# Designing an antibody Fv against DSS4

The target is protein DSS4 from Saccharomyces cerevisiae: MSKATCSFEGCHSAVITINDDNIINLPEQVHSEFKLLENRTMRDATPSESNFLVVPDVWDFDNVGVSREIPSSILGDLSDKSDFVFEYGNSSWKIKKCLKYLICADCDKGPIGIICKVQDQTKNEERVLHLLSLRSLQIMGRN

The starting Fv, numbered sequentially along each chain: VH: QITLKESGPTLVKPTQTLTLTCTVSGFSLTKVKIHWIRQPPGKALEWLGVIRLIGITEYNAAFMSRLTITKDNSKNQVVLTMNNMDPVDTATYYCARSLPFRHAFDYWGQGTLVTVSS VL: DIQMTQSPSSLSASVGDRVTITCKASQDISDYLAWYQQKPGKAPKLLIYDADTRQTGVPDRFSGSGYGTDFTFTISSLQPEDIATYFCQQDYDVYYTFGQGTKLEIK

All structures and binding changes described here are computed predictions, not experimental observations.

## Trial 1

Is light-chain D31N tolerated without loss of affinity?

Prediction: No, affinity is lost, and the starting design remains the parent sequence. Light-chain D31 forms a salt bridge with target K100. Asparagine keeps the shape but lacks the charge, which suggests that the charge matters. The variant cannot be placed reliably on the target.

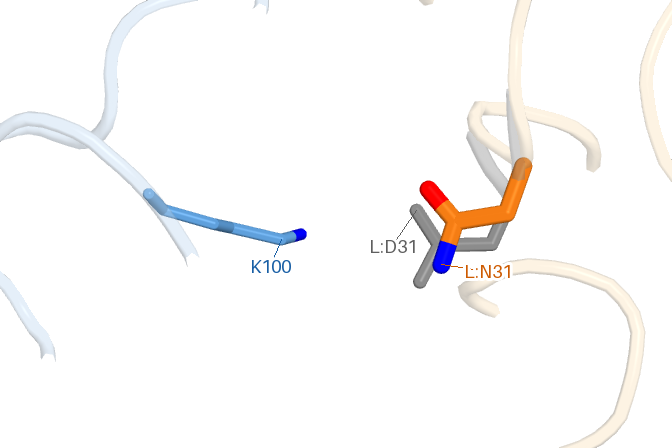
Light-chain D31N beside target K100, with the old side chain gray, the new one orange and the target blue. Dashes in these pictures mark polar contacts in a single prediction; the text counts only contacts that most of the models share.

## Trial 2

How is the thermodynamic favourability of binding affected by heavy-chain L53F+L99D?

Prediction: It goes down sharply, and neither change is kept. Heavy-chain L53 rests against target N63, and heavy-chain L99 against target W59. Phenylalanine may crowd the first site, or aspartate may be costly to bury at the second, but no dependable structure emerges to tell us.

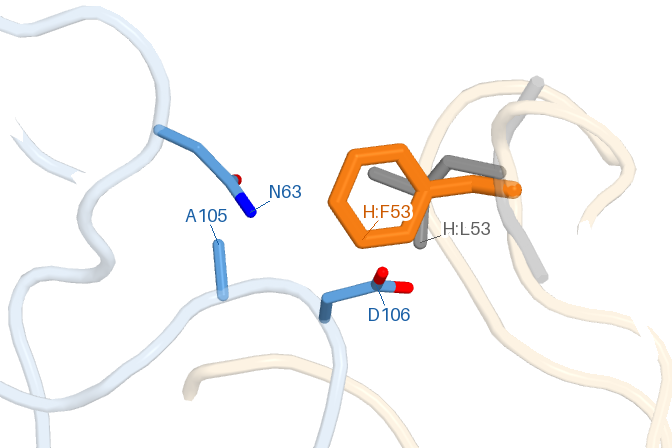
Heavy-chain L53F near target N63, A105 and D106, with the old binder laid onto the new pose.

## Trial 3

Does the variant with heavy-chain K33Y + light-chain Y96K bind more tightly than the parent sequence?

Prediction: Yes, more tightly, and both changes are carried forward. Heavy-chain Y33 keeps lysine's packing against target A105 and adds a hydrogen bond to its backbone, while heavy-chain L53 and P100 also settle against that alanine. Light-chain K96 gives up tyrosine's hydrogen bond to target R68. The closer fit around A105 plausibly outweighs this and other lost contacts, though neither change is tested alone.

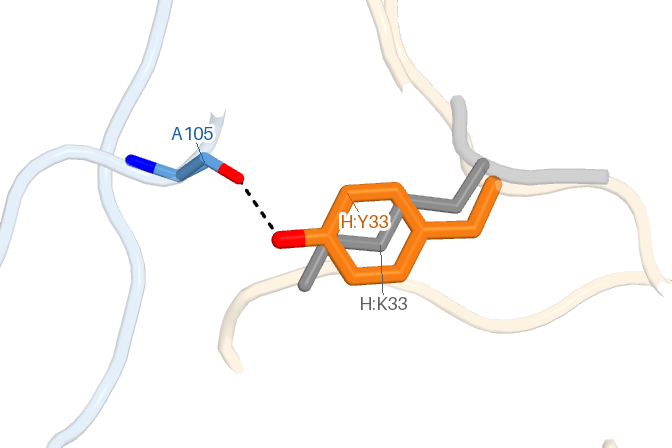
Heavy-chain K33Y beside target A105.

## Trial 4

Does the heavy-chain K31R+I54H variant bind less well than the parent sequence?

Prediction: No, about as well, so the parent sequence stays. Arginine preserves the salt bridge to target D62 and reaches the backbone of F61, and histidine adds a hydrogen bond to target D106. However, heavy-chain R52 and L53 lose their hydrogen bonds to D106, so gains and losses may cancel.

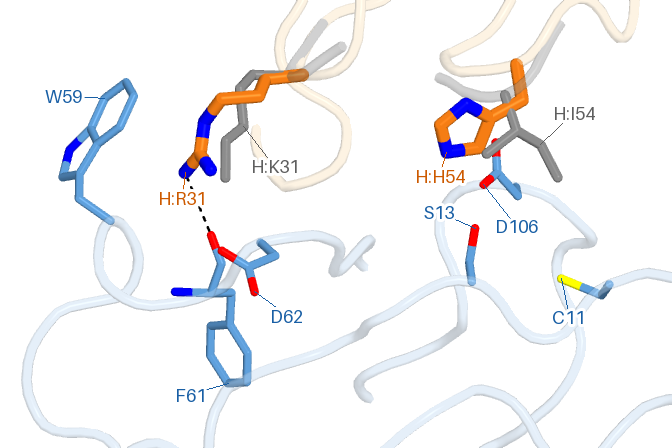
Heavy-chain K31R+I54H among target residues including F61, D62 and D106.

## Trial 5

Can the binder take heavy-chain F101W without losing affinity?

Prediction: Yes, and affinity even improves, so tryptophan joins the parent sequence. At this CDR-H3 position, phenylalanine touches target V58, W59 and V64, whereas tryptophan touches V58 and W59. Heavy-chain K31 also trades its salt bridge with target D62 for a hydrogen bond to the W59 backbone. The larger ring may cover this hydrophobic patch better, although the contacts alone do not explain the gain.

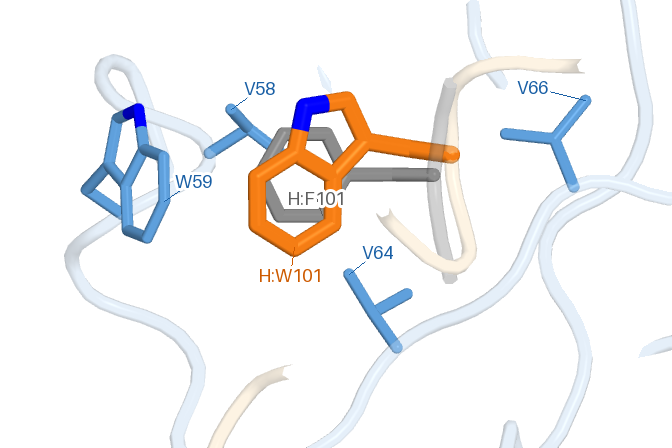
Heavy-chain F101W with target V58, W59, V64 and V66.

## Trial 6

What does heavy-chain I54T+W101F do to the favourability of binding?

Prediction: It goes down, and the pair is dropped. Threonine adds a hydrogen bond to target D106 but loses isoleucine's contact with target S13. Phenylalanine regains target V64, yet undoes the preceding improvement. That reversal could account for the decline, leaving threonine's own effect uncertain.

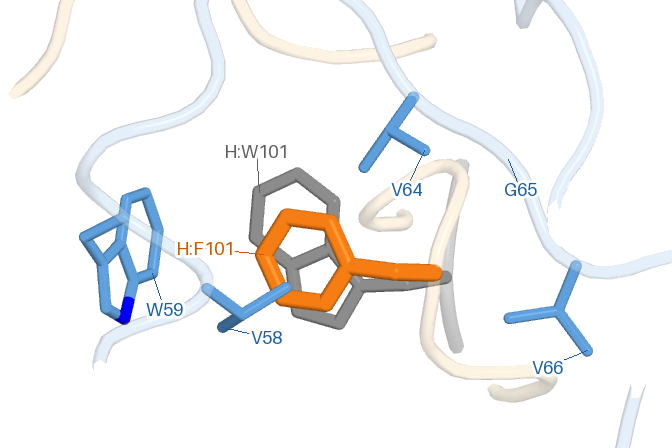
Heavy-chain W101F with target V58, W59 and V64 to V66.

## Trial 7

Does heavy-chain L99W+P100K + light-chain Y32H give tighter binding than the parent sequence?

Prediction: No, far weaker binding, and the parent sequence stands. Heavy-chain L99 lies against target W59, heavy-chain P100 pairs backbone to backbone with target V66, and light-chain Y32 engages target S67 and R68. Added bulk or the loss of proline's rigidity could distort CDR-H3, but the variant's placement is too uncertain to single out a cause.

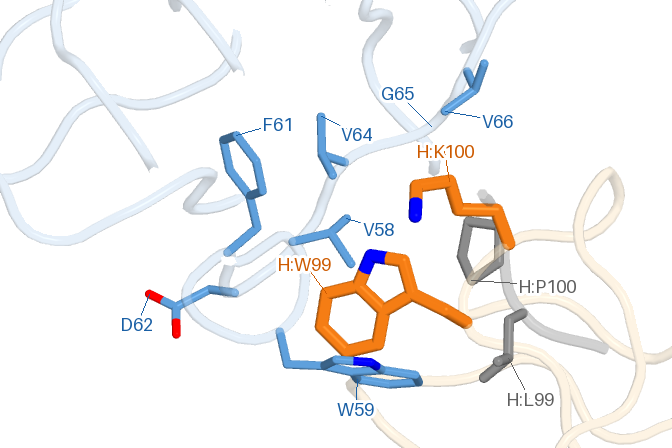
Heavy-chain L99W+P100K near target residues including W59, D62 and V66.

## Trial 8

Does the heavy-chain Y33D+W101F variant bind less well than the parent sequence?

Prediction: Yes, far less well, and it is set aside. It removes the tyrosine that holds target A105 and shrinks the ring facing target V58 and W59. Aspartate is probably too short to replace tyrosine and may be repelled by target D106, though the new contacts cannot be established.

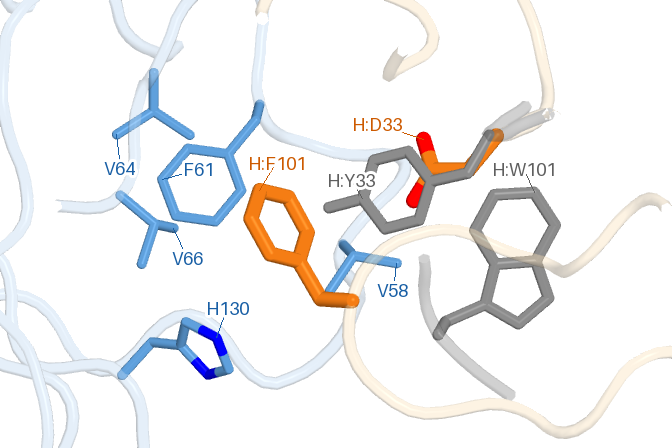
Heavy-chain Y33D+W101F with target V58, F61, V64, V66 and H130, the old binder overlaid on the new pose.

## Trial 9

Is heavy-chain R102Y+H103F + light-chain D93S tolerated without loss of affinity?

Prediction: Yes, affinity even improves, and all three changes are kept. Heavy-chain H103 only grazes target V66, whereas phenylalanine sits against V66 and R68. Heavy-chain position 102 has no lasting target contact before or after, and light-chain S93 gains just a glancing touch on R68. Better nonpolar packing by phenylalanine is a reasonable explanation, but the credit belongs to the set.

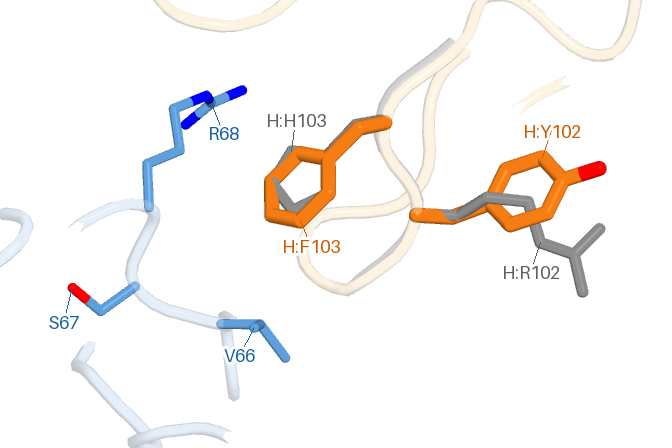
Heavy-chain R102Y+H103F with target V66, S67 and R68.

## Trial 10

How does the favourability of binding respond to heavy-chain F103Y?

Prediction: It goes down, so phenylalanine stays. Tyrosine retains the packing and adds a hydrogen bond to the backbone of target V66, but light-chain D91 loses its salt bridge with target R68. That loss, or the cost of stripping water from the hydroxyl, may outweigh the hydrogen bonds gained here and from the light chain to target S67 and E69.

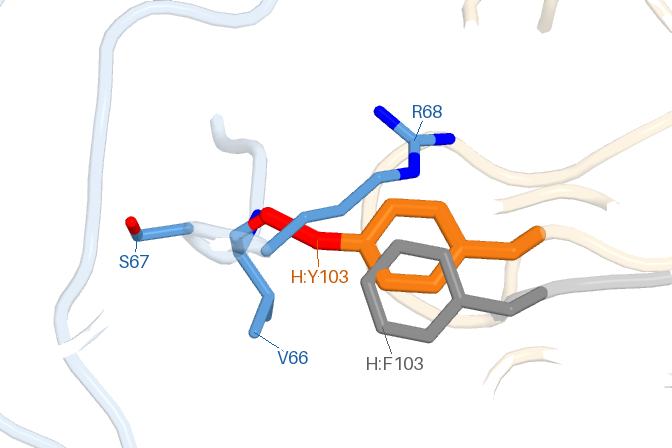
Heavy-chain F103Y with target V66, S67 and R68.

## Trial 11

Does the heavy-chain K31W variant bind more tightly than the parent sequence?

Prediction: No, far less tightly, and lysine is retained. Heavy-chain K31 lies along target W59 and hydrogen bonds to the backbones of W59 and F61. A rigid indole probably cannot reach those carbonyls as a flexible amine does. No trustworthy binding arrangement is found for the variant.

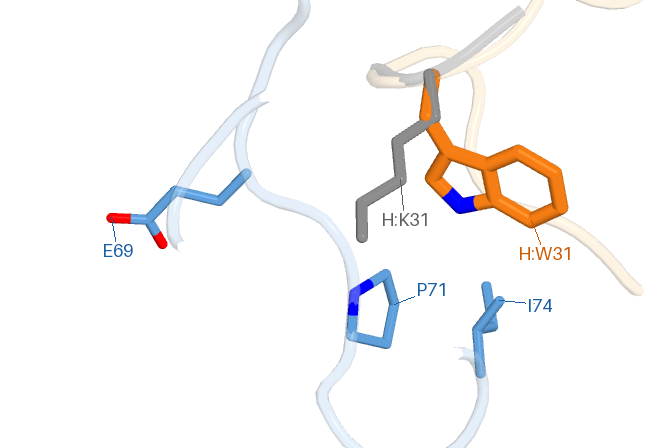
Heavy-chain K31W with target E69, P71 and I74, the old binder overlaid on the new pose.

## Trial 12

Does heavy-chain P100R weaken binding relative to the parent sequence?

Prediction: Yes, greatly, so proline stays. Arginine keeps proline's contacts with target V66 and A105, touches V64, and hydrogen bonds to the backbones of F61 and D62. Elsewhere, heavy-chain K31 lets go of target F61, heavy-chain F103 leaves V66, and light-chain D91 loses its salt bridge to target R68. Proline may hold the loop in a shape that serves its neighbours.

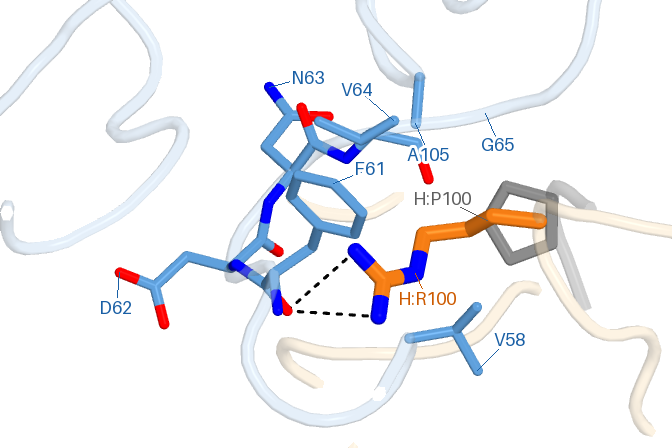
Heavy-chain P100R among target residues including F61, D62, V64 and A105.

## Trial 13

Is affinity preserved with heavy-chain I54L?

Prediction: No, affinity is lost, and the change is dropped. Leucine makes the same contacts with target S13 and D106, but heavy-chain Y33 loses packing against target A105, and heavy-chain R52 and L53 lose contacts with D106. Isoleucine branches nearer the backbone, which may help position CDR-H2.

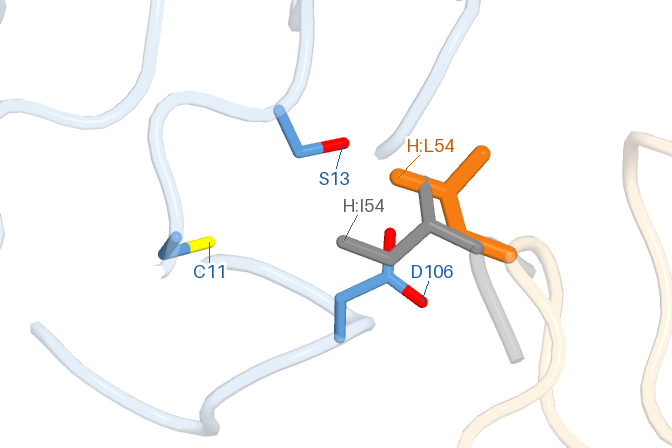
Heavy-chain I54L with target C11, S13 and D106.

## Trial 14

How is the favourability of binding affected by heavy-chain K31I+L53F?

Prediction: It falls steeply, leaving the parent sequence in place. Isoleucine's side chain cannot supply lysine's hydrogen bonds to target W59 and F61, and phenylalanine may not fit where leucine meets target N63 and A105. Either could be responsible, and the modelled complex is too uncertain to decide.

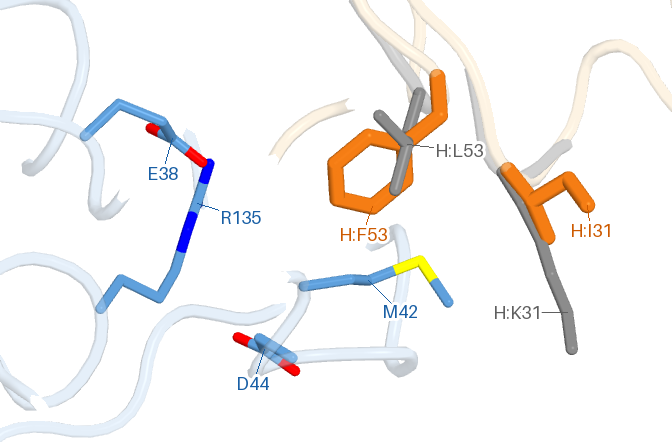
Heavy-chain K31I+L53F with target E38, M42, D44 and R135, the old binder overlaid on the new pose.

## Trial 15

Does the heavy-chain L53F+I54S+W101F variant hold the target more tightly than the parent sequence?

Prediction: No, far less tightly, and it is not kept. The changes replace the aliphatic side chains around target A105 and D106 and reduce the ring covering target V58, W59 and V66. Like the other L53F variants, this one lacks a reliable bound structure. That casts suspicion on L53F, although it never appears alone.

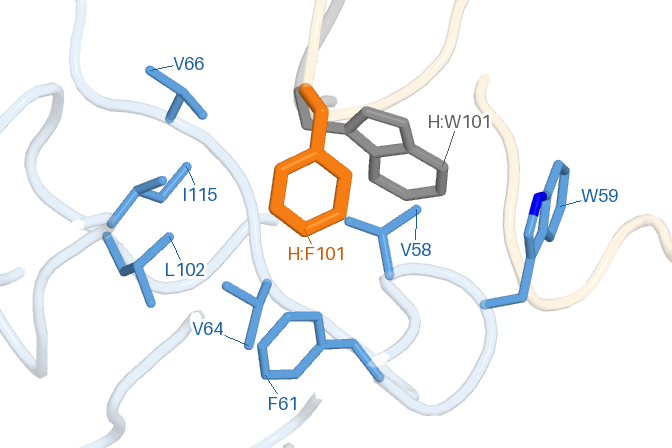
Heavy-chain W101F among target residues including V58, W59 and V66.

## Trial 16

Does the heavy-chain Y33H+W101F variant bind less well than the parent sequence?

Prediction: Yes, far less well, and both changes are dropped. Histidine keeps the hydrogen bond to the backbone of target A105 but loses tyrosine's packing, while phenylalanine no longer reaches target V66. Heavy-chain K31 and R52 also lose hydrogen bonds to the target backbone. Together, the smaller rings seem to loosen the fit.

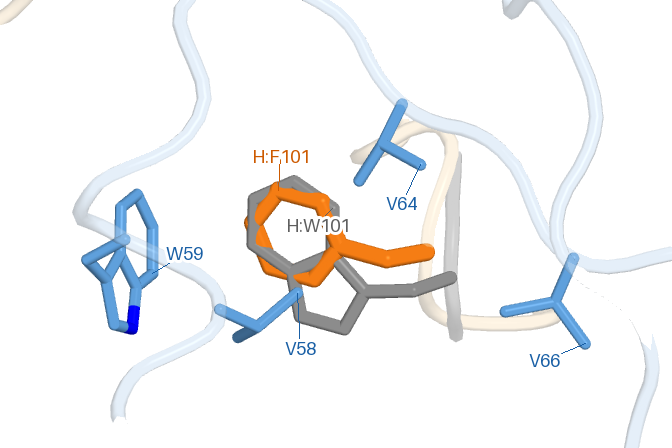
Heavy-chain W101F with target V58, W59, V64 and V66.

## Trial 17

Is heavy-chain I56G tolerated without loss of affinity?

Prediction: Yes, with affinity about unchanged, and the parent sequence stays. Glycine gives up isoleucine's contact with target D106, while light-chain Y92 shifts its hydrogen bonding from target R68 to E69. The isoleucine contact apparently contributes little or is readily compensated.

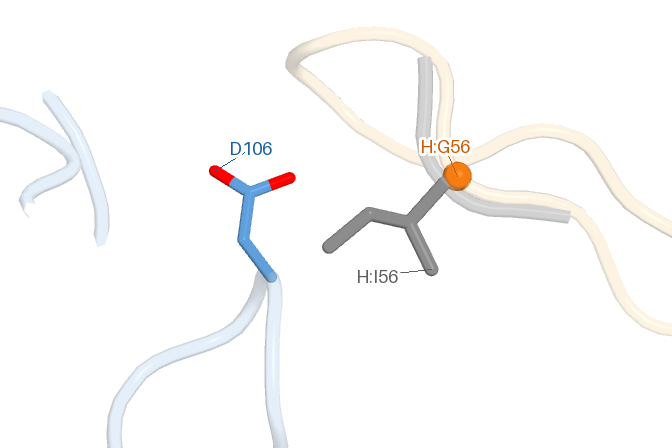
Heavy-chain I56G beside target D106.

## What does DSS4 want from a binder?

The best design comes from trial 9 and carries heavy-chain K33Y+F101W+R102Y+H103F and light-chain D93S+Y96K. It is predicted to bind far better than the start, with moderate confidence in the modelled interface.

Its sequence is: VH: QITLKESGPTLVKPTQTLTLTCTVSGFSLTKVYIHWIRQPPGKALEWLGVIRLIGITEYNAAFMSRLTITKDNSKNQVVLTMNNMDPVDTATYYCARSLPWYFAFDYWGQGTLVTVSS VL: DIQMTQSPSSLSASVGDRVTITCKASQDISDYLAWYQQKPGKAPKLLIYDADTRQTGVPDRFSGSGYGTDFTFTISSLQPEDIATYFCQQDYSVYKTFGQGTKLEIK

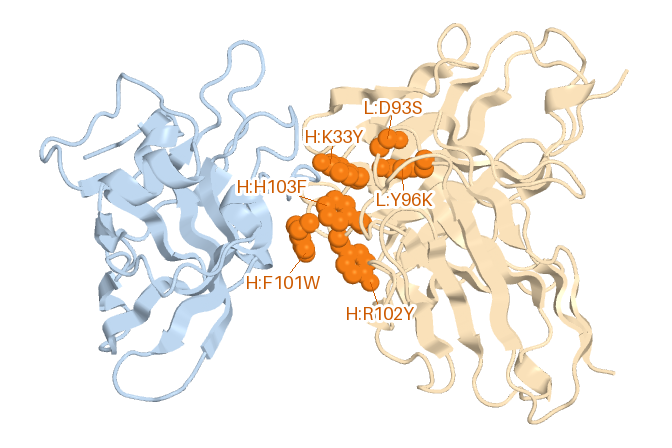
The final complex, with the target pale blue, the binder pale orange and side chains that differ from the start as orange spheres.

The predictions favour aromatic packing from the heavy chain: Y33 on target A105, W101 on target V58, W59 and V66, and F103 on target V66 and R68. Single changes support tryptophan over phenylalanine at 101 and phenylalanine over tyrosine at 103, while the case for Y33 rests on combined changes.

Around these rings, they favour a long, positive hydrogen-bond donor at heavy-chain 31, proline at 100, isoleucine at 54 and, less certainly, leucines at 53 and 99. Heavy-chain 56 can do without its side chain. Complementary charges also appear useful: heavy-chain R52 pairs with target D108, light-chain D91 pairs with target R68, and light-chain 31 prefers aspartate to asparagine.

The predictions argue against bulky rings at heavy-chain 31 and probably 53, smaller residues at 33 and 101, and long positive side chains at 100. An added hydrogen bond is not expected to strengthen binding reliably when neighbouring residues lose their hold on the target.